# Designing a minibinder against a Psychroflexus DUF6705 protein

An arginine stands out at this site on the DUF6705 domain-containing protein from Psychroflexus, rising from a strand beside a patch of aromatic and aliphatic side chains.

Target sequence: MKTIIFTLALLLNLSCVTAQEVTIKKGTKIEDVKKGTYYKTDKALLNKYLGIWSTTVNKKVFKFEILKSKTEVDGIFIDRIVGRYYYDEKSDVYLSDATYECSAMEYGLDVLEKGKLRFRFFDYDNDKLGVLEFELIEENKASWHLLERGGYRDESFRKGFSVPTEMVLIRKK

Starting minibinder, 71 residues: VTDLDVLFADHRRNPAPPGSKEFLKFLRFAVDFLHDQGPVSDDEILEYLRERLTESQYEQAAEIFFEMISR

The two are predicted to dock like this:
């Protein structure tokens, strides 16, 4: 009696809250996706990666911005990790004006805790698919390793990348 | 929800123009993700795309995909 009434009242209260948020923590399993819910990635883990990471290579400025994107998919919201890159001699370009984007392939909590993200990368100059391995060395220092992605052999496979494939980047705070 | 679901949701919301780099990027990402999920045949990839793209988009995607697998 009391348990059934309590459980039903609790479920109704949850249904009446239009902005449900669930923070995804290590070991969290989401067996039933609920419409309207924001499945958030732990902010403390995200903050290890977010920001503008840069270096100078061959007299060019390289910038890589890692962003969180609240993305709506099939009636729910998730946090996606996206990156934008810039590589040119001009150092004063705002990354928000760049159109070059990549997205994290895996970003579960166990991956974020290890200090390593992998991005599906597209080289816009060479039309080339790659995998970016982004690894934290220190709080504001990371390694950039851009790897070939095999499987198919078209003309883009024969080109190298238009950006450096191995770098150490510094985040400015 | 998978990165593939997000990729197609973004495409439906703001479809990349025919012949654009954005469409090429979209397709390369989609195919790469399908291969990440496990063994998949070329026919299974094409059917997945046909089910989720308009006829015009599919015709362009199939042309690009056949170029990707050509020798």
């Amino acid at each position: 009696m009391k348990t059934i009434i309590f459980t039903l009242a609790l479920l109704l209260n949850l249904s009446c809250v239009t902005a449900q948020e669930v923070t995804i923590k290590k070991g969290t399993k989401i067996e039933d996706v609920k419409k309207g819910t924001y499945y958030k990635t732990d902010k403390a883990l995200l903050n290890k990666y977010l920001g503008i990471w840069s270096t100078t290579v061959n007299k060019k400025v390289f910038k890589f911005e890692i962003l969180k994107s609240k993305t709506e998919v099939d009636g729910i919201f998730i946090d996606r990790i996206v990156g934008r890159y810039y590589y040119d001699e001009k150092s004063d370009v705002y990354l928000s004006d760049a159109t070059y984007e990549c997205s994290a392939m895996e970003y579960g909590l166990d991956v974020l805790e290890k200090g390593k993200l992998r991005f599906r990368f597209f080289d816009y100059d060479n039309d080339k698919l790659g995998v970016l391995e982004f690894e934290l060395i220190e709080e504001n220092k990371a390694s950039w390793h851009l790897l070939e992605r095999g499987g198919y052999r078209d003309e883009s496979f024969r080109k190298g990348f238009s950006v450096p494939t191995e770098m150490v980047l510094i985040r400015k705070k | 929800v998978t990165d593939l679901d997000v990729l197609f949701a973004d495409h439906r919301r703001n479809p990349a123009p025919p012949g654009s780099k954005e469409f090429l990027k979209f397709l390369r990402f989609a195919v790469d993700f399908l291969h990440d999920q496990g063994p998949v045949s070329d026919d299974e990839i094409l059917e997945y795309l046909r089910e989720r793209l308009t006829e015009s988009q599919y015709e362009q995607a199939a042309e690009i995909f056949f170029e990707m697998i050509s020798r």

That arginine, the target's R120, faced binder helix 2, while helices 1 and 4 made flanking contacts. Each variant was built on the best design so far. Substitutions always refer to the binder, and their contact partners to the target. All structures and binding effects here, however plausible, were computed rather than measured.

## Helix 2 and its flanks

In F29I/D32Y/H35L, the original F29 lay against target R120, F121, F122 and L129, D32 formed salt bridges with R120 and R149, and H35 hydrogen-bonded to Y152. The variant was a far poorer predicted binder. It could not be placed reliably, so no contacts explained the loss.

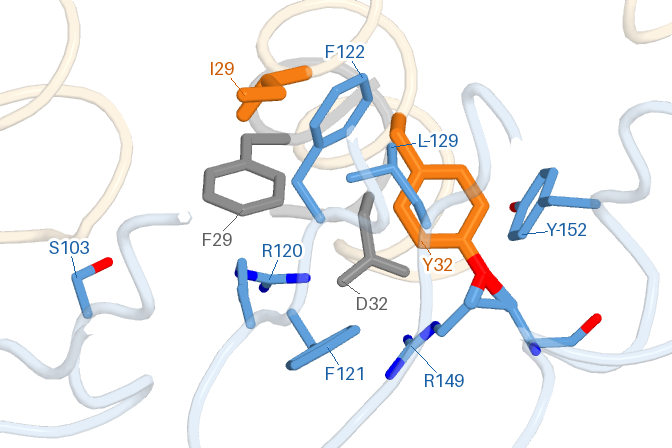
D32Y and F29I near target R120, F122 and R149, with old side chains gray, new ones orange and target residues blue. Each close-up shows one of several predicted models, with close polar atoms joined by dashes; the discussion ignores those that don't recur across predictions.

K21R/H35Y changed a lysine that contacted target Y124 and D127, and the histidine on Y152. The predicted effect was negative. Arginine preserved the lysine's contacts, but binder positions 31, 35 and 69 all lost hold of Y152, a possible cause.

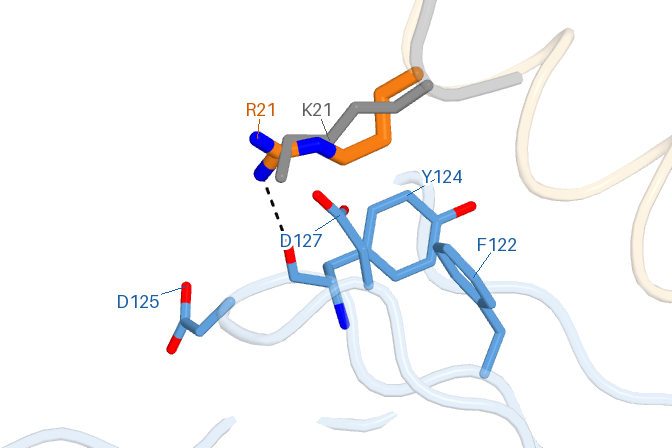
K21R beside target Y124 and D127.

D3L/H35Y paired the same histidine substitution with replacement of a helix 1 aspartate that grazed target M105, R120 and their neighbors. It was predicted to diminish binding greatly. The binder sat differently, with L3 on target I30 and I76 and Y35 on R149, perhaps because leucine favored another hydrophobic patch.

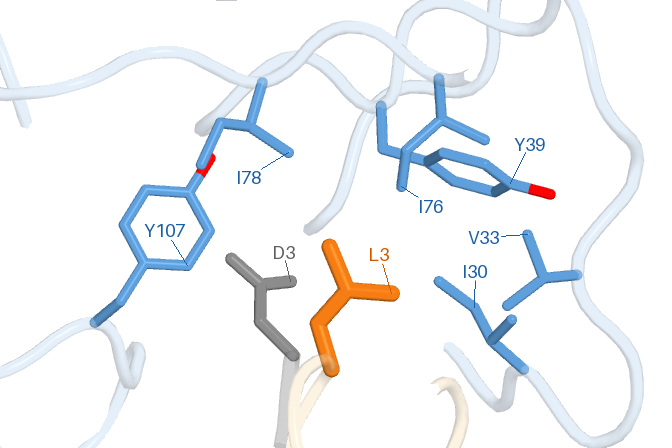
D3L near target I30 and I76, with the old binder laid onto the new pose.

D3E/L27V lengthened that aspartate and shortened a leucine with no lasting target contact. The pair was predicted to boost binding and was carried forward. E3 rested against target M105 and formed a salt bridge with R120, while V27 stayed unengaged. The extra methylene probably brought the charge within reach, although neither substitution was tried alone.

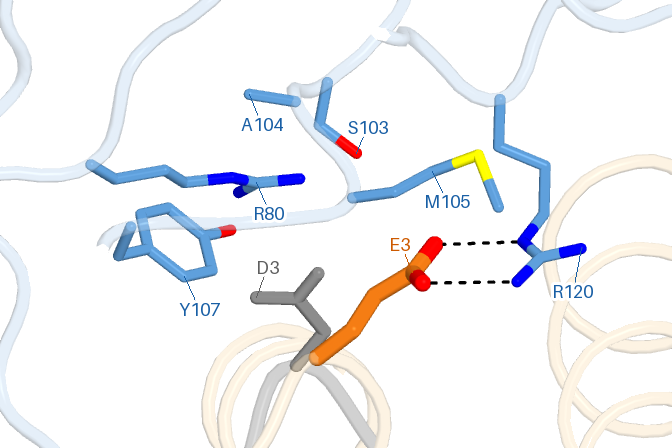
D3E beside target M105 and R120.

## Around the target's F122 patch

V6W/K25W/F29I replaced a valine on target V73 and R80, a lysine on F122 and Y124, and the phenylalanine spanning R120 to F122. The predicted effect was strongly negative. The binder shifted, with W6 near target M105 and V131, W25 on Y124, and I29 on only F122 and L129. Two bulky indoles may not have fitted the previous arrangement.

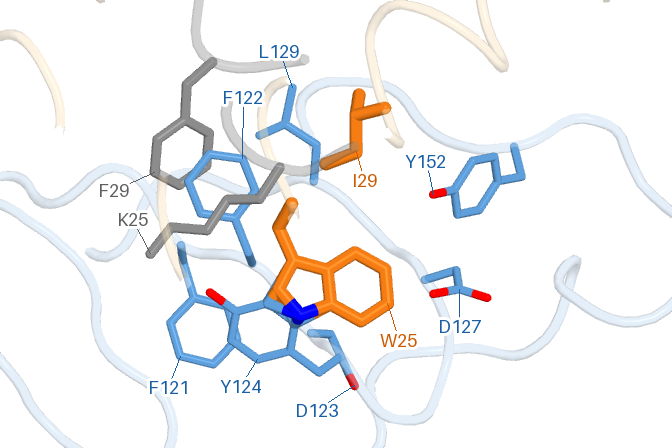
K25W and F29I near target F122, Y124 and L129.

K21V/R28N/F29Q changed that phenylalanine again, along with residues that formed salt bridges to target D127 and D154. It was expected to hurt binding severely. No dependable placement emerged, so blaming the lost charges or aromatic ring would be conjecture.

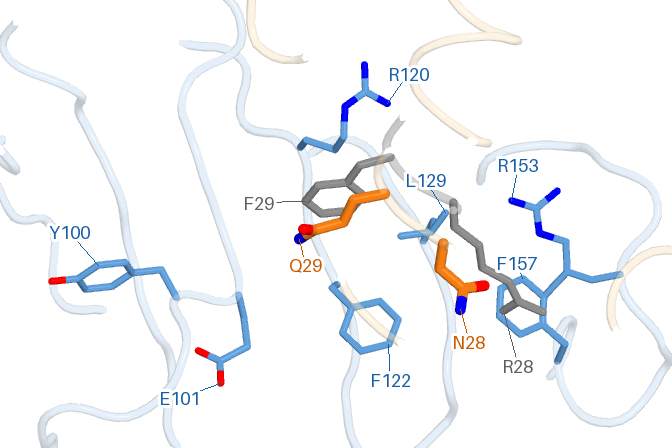
R28N and F29Q near target R120, F122 and L129.

In V1L/R28Y/F33A, the old valine touched target V73, the arginine contacted D127, L129, D154 and S156, and the phenylalanine only brushed R120. This was a better predicted binder and became the best design so far. L1 additionally reached target I78, Y28 lay against F122 and L129, and A33 remained marginal. Broader hydrophobic packing plausibly outweighed the lost polar contacts, though the credit could not be divided.

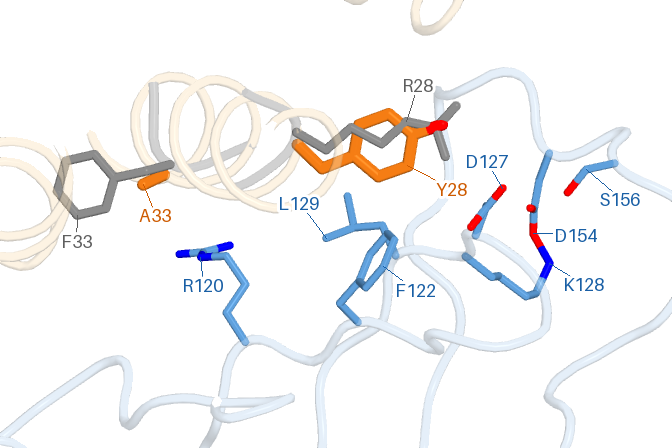
R28Y and F33A near target R120, F122 and L129.

L7E/H35Y altered a leucine without a regular partner and the histidine bonded to target Y152. Predicted binding was essentially unchanged, and the variant was not kept. E7 gained a salt bridge to target R80 and a hydrogen bond to S103, while Y35 touched Y152 without a hydrogen bond. Gains and losses may have cancelled.

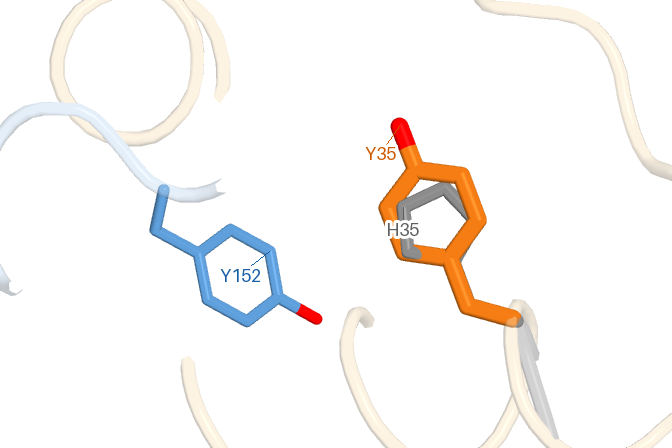
H35Y beside target Y152.

K25L/V31M replaced a lysine resting on target F122 and a valine skimming Y152. It was predicted to diminish binding sharply. L25 touched F122 and Y124, and M31 found no stable partner. These local contacts hardly explained the drop, although polar links to target E72, D74 and Y152 disappeared elsewhere.

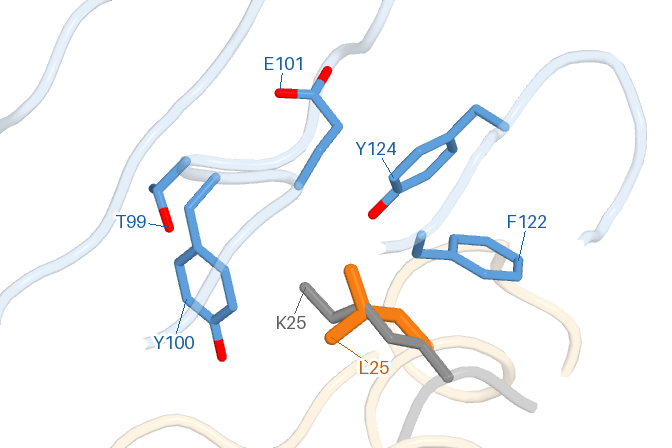
K25L near target F122 and Y124.

## The target's arginine pair, R120 and R149

L24A/D32L changed a leucine on target F122 and D127, and the aspartate that bridged both arginines and now also hydrogen-bonded to Y152. The result was a much poorer predicted binder. A24 lost contact, and L32 lay against the arginines without balancing their charge. Both losses probably mattered.

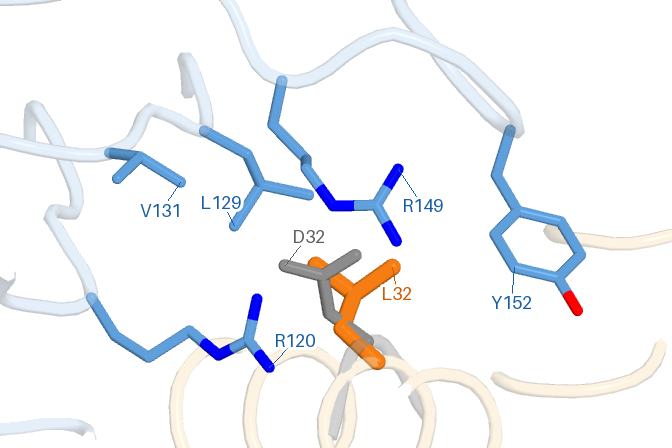
D32L among target R120, L129 and R149.

Y28K/D32Y exchanged the tyrosine on target F122 and L129 and the same bridging aspartate. It was expected to hurt binding. K28 bonded to target D127, D154 and S156, and Y32 to the backbone of G150 and Y152. These contacts apparently fell short of replacing the ring at 28 and the salt bridges at 32.

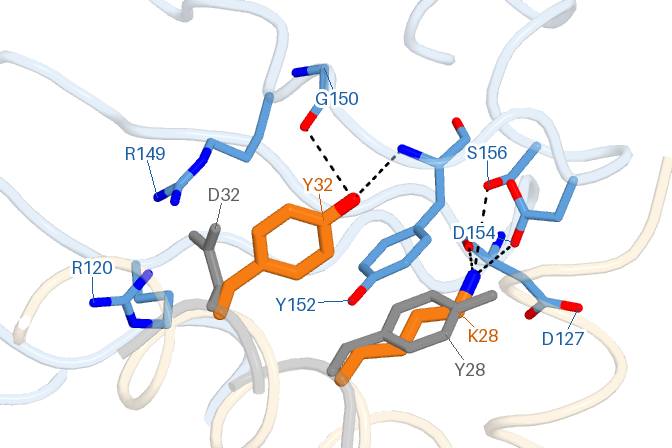
D32Y and Y28K near target D127, R149, Y152 and D154.

In A9R/D10A/F29I, the alanine had touched target V73, the aspartate had paired with R80, and the phenylalanine had covered R120, F121, F122 and L129. The predicted effect was negative. R9 formed salt bridges with the target's own D32 and D74, but A10 lost R80 and I29 retained only R120. Isoleucine likely could not cover the surface as a flat ring did.

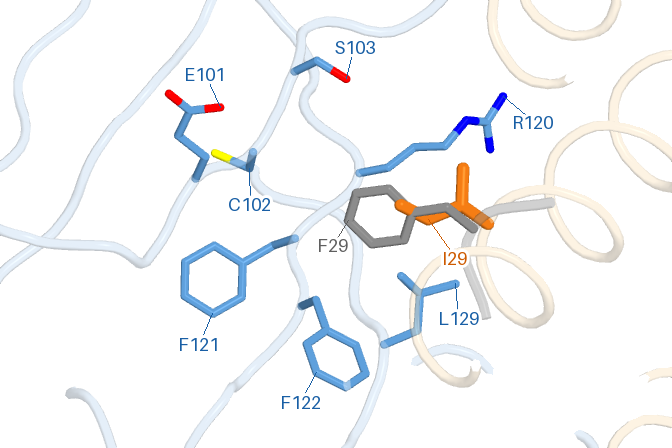
F29I near target R120, F121, F122 and L129.

F29W/D32Q enlarged that ring and put an amide in place of the carboxylate between the arginines. It was predicted to diminish binding greatly. W29 reached target C102 and S103 but left L129, Q32 hydrogen-bonded to R120, and binder H35 lost Y152. A neutral amide was probably no match for the salt bridges, though tryptophan's bulk may have contributed.

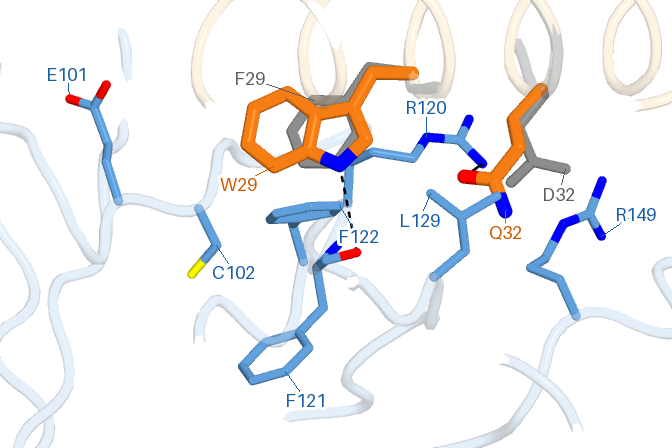
F29W and D32Q near target C102, R120, F121 and R149.

L1Y/D32Y put tyrosines in place of the leucine on target V73 and I78 and the bridging aspartate. This was a far poorer predicted binder. Y1 held only I78, while Y32 lay along target L129, R149, G151 and Y152, away from R120. The missing negative charge was again a likely cause.

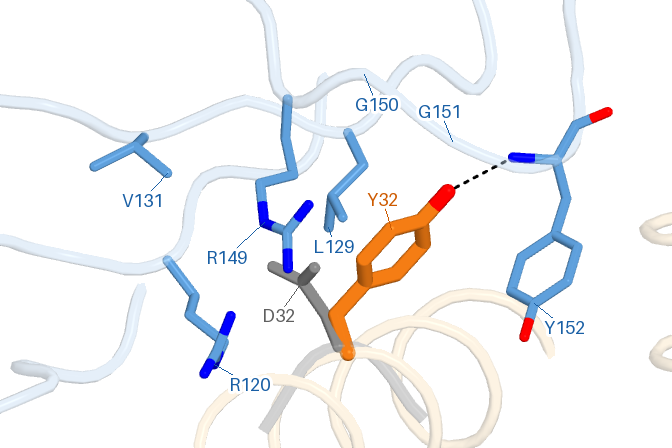
D32Y near target R120, R149 and Y152.

## The target's Y152 loop and neighboring strands

E22T/E67Q/M68Y changed two glutamates at the fringe, near target Y124 and R153 respectively, and a methionine resting on Y152. The predicted effect was neutral, so the variant was set aside. Y68 leaned on target D154 instead and kept the backbone hydrogen bond to R153, which needs no particular side chain and may explain the tolerance.

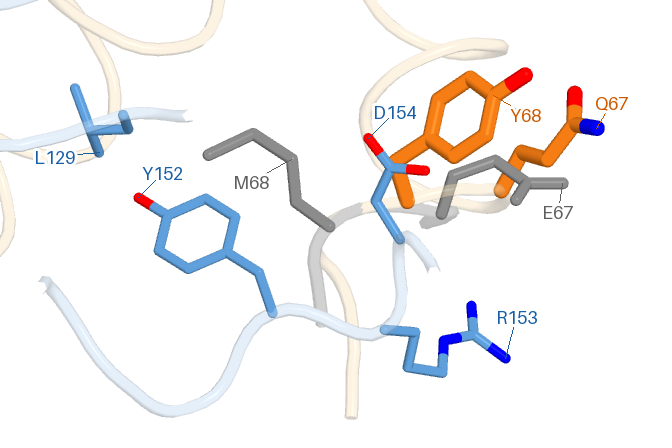
M68Y and E67Q near target Y152, R153 and D154.

D10P/F29L/H35Y replaced the aspartate paired with target R80, the ring on the F122 patch and the histidine on Y152. It was expected to hurt binding. P10 made no lasting contact, L29 touched only R120, and Y35 stayed against Y152. Reduced coverage of the patch, the lost salt bridge and proline's tendency to disturb helices could each have contributed.

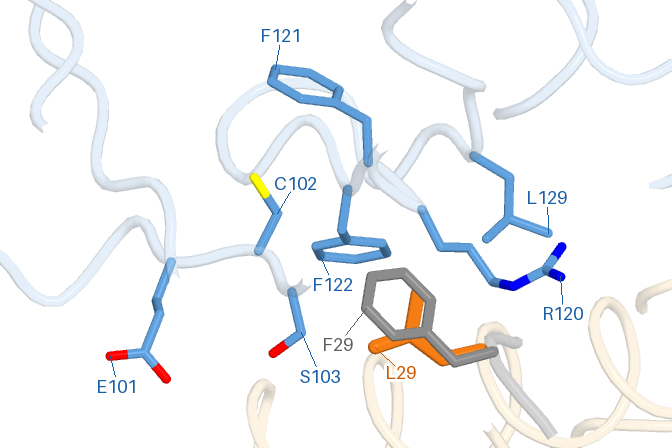
F29L near target R120, F122 and L129.

L24R/M68A altered the leucine on target F122 and D127 and the methionine on Y152. Predicted binding stayed about level, and the substitutions were not retained. R24 kept both of leucine's partners, probably through its aliphatic stem, and A68 made a backbone hydrogen bond with target D154.

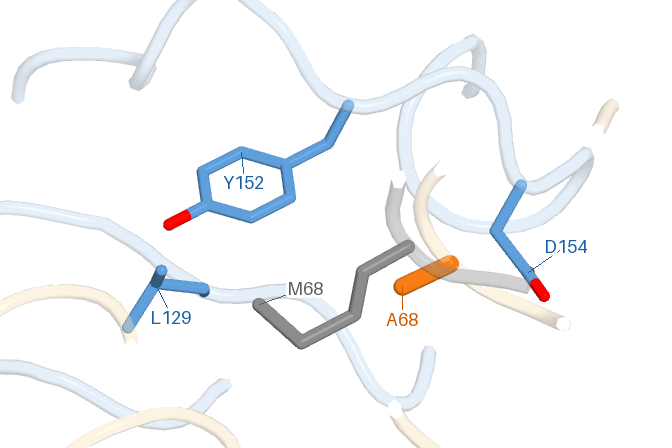
M68A near target Y152 and D154.

## The whole interface

The best design overall carried V1L/D3E/L27V/R28Y/F33A. It was a far better predicted binder than the start, with a confidently modelled interface.

Final sequence: LTELDVLFADHRRNPAPPGSKEFLKFVYFAVDALHDQGPVSDDEILEYLRERLTESQYEQAAEIFFEMISR

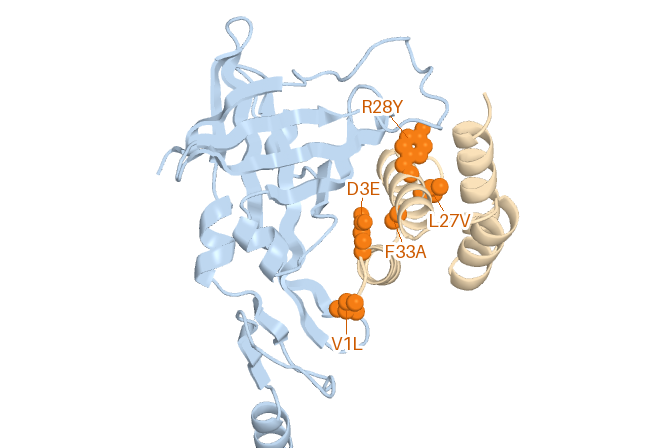
The final complex, with the target pale blue, the binder pale orange and the side chains of V1L/D3E/L27V/R28Y/F33A as orange spheres.

The predictions favored acidic side chains around the target's arginine pair: binder D32 and D36 engaged both R120 and R149, and E3 reached R120 from helix 1. Next to these charges, they favored aromatic rings, binder F29 and Y28, over target F122 and L129. A side chain long enough to reach F122 suited position 24, and lysines remained at 21 and 25. On the flank, binder L1 covered target V73 and I78, while binder D10 paired with R80.

Positions 35 and 68, facing the target's Y152 loop, appeared more forgiving, since each was changed in at least one variant without a net predicted cost. By contrast, every variant that replaced binder F29 or D32 was a poorer predicted binder, although each also carried other substitutions. The predictions therefore argued against removing the negative charge at 32, and against trading the phenylalanine at 29 for an aliphatic, polar or larger side chain.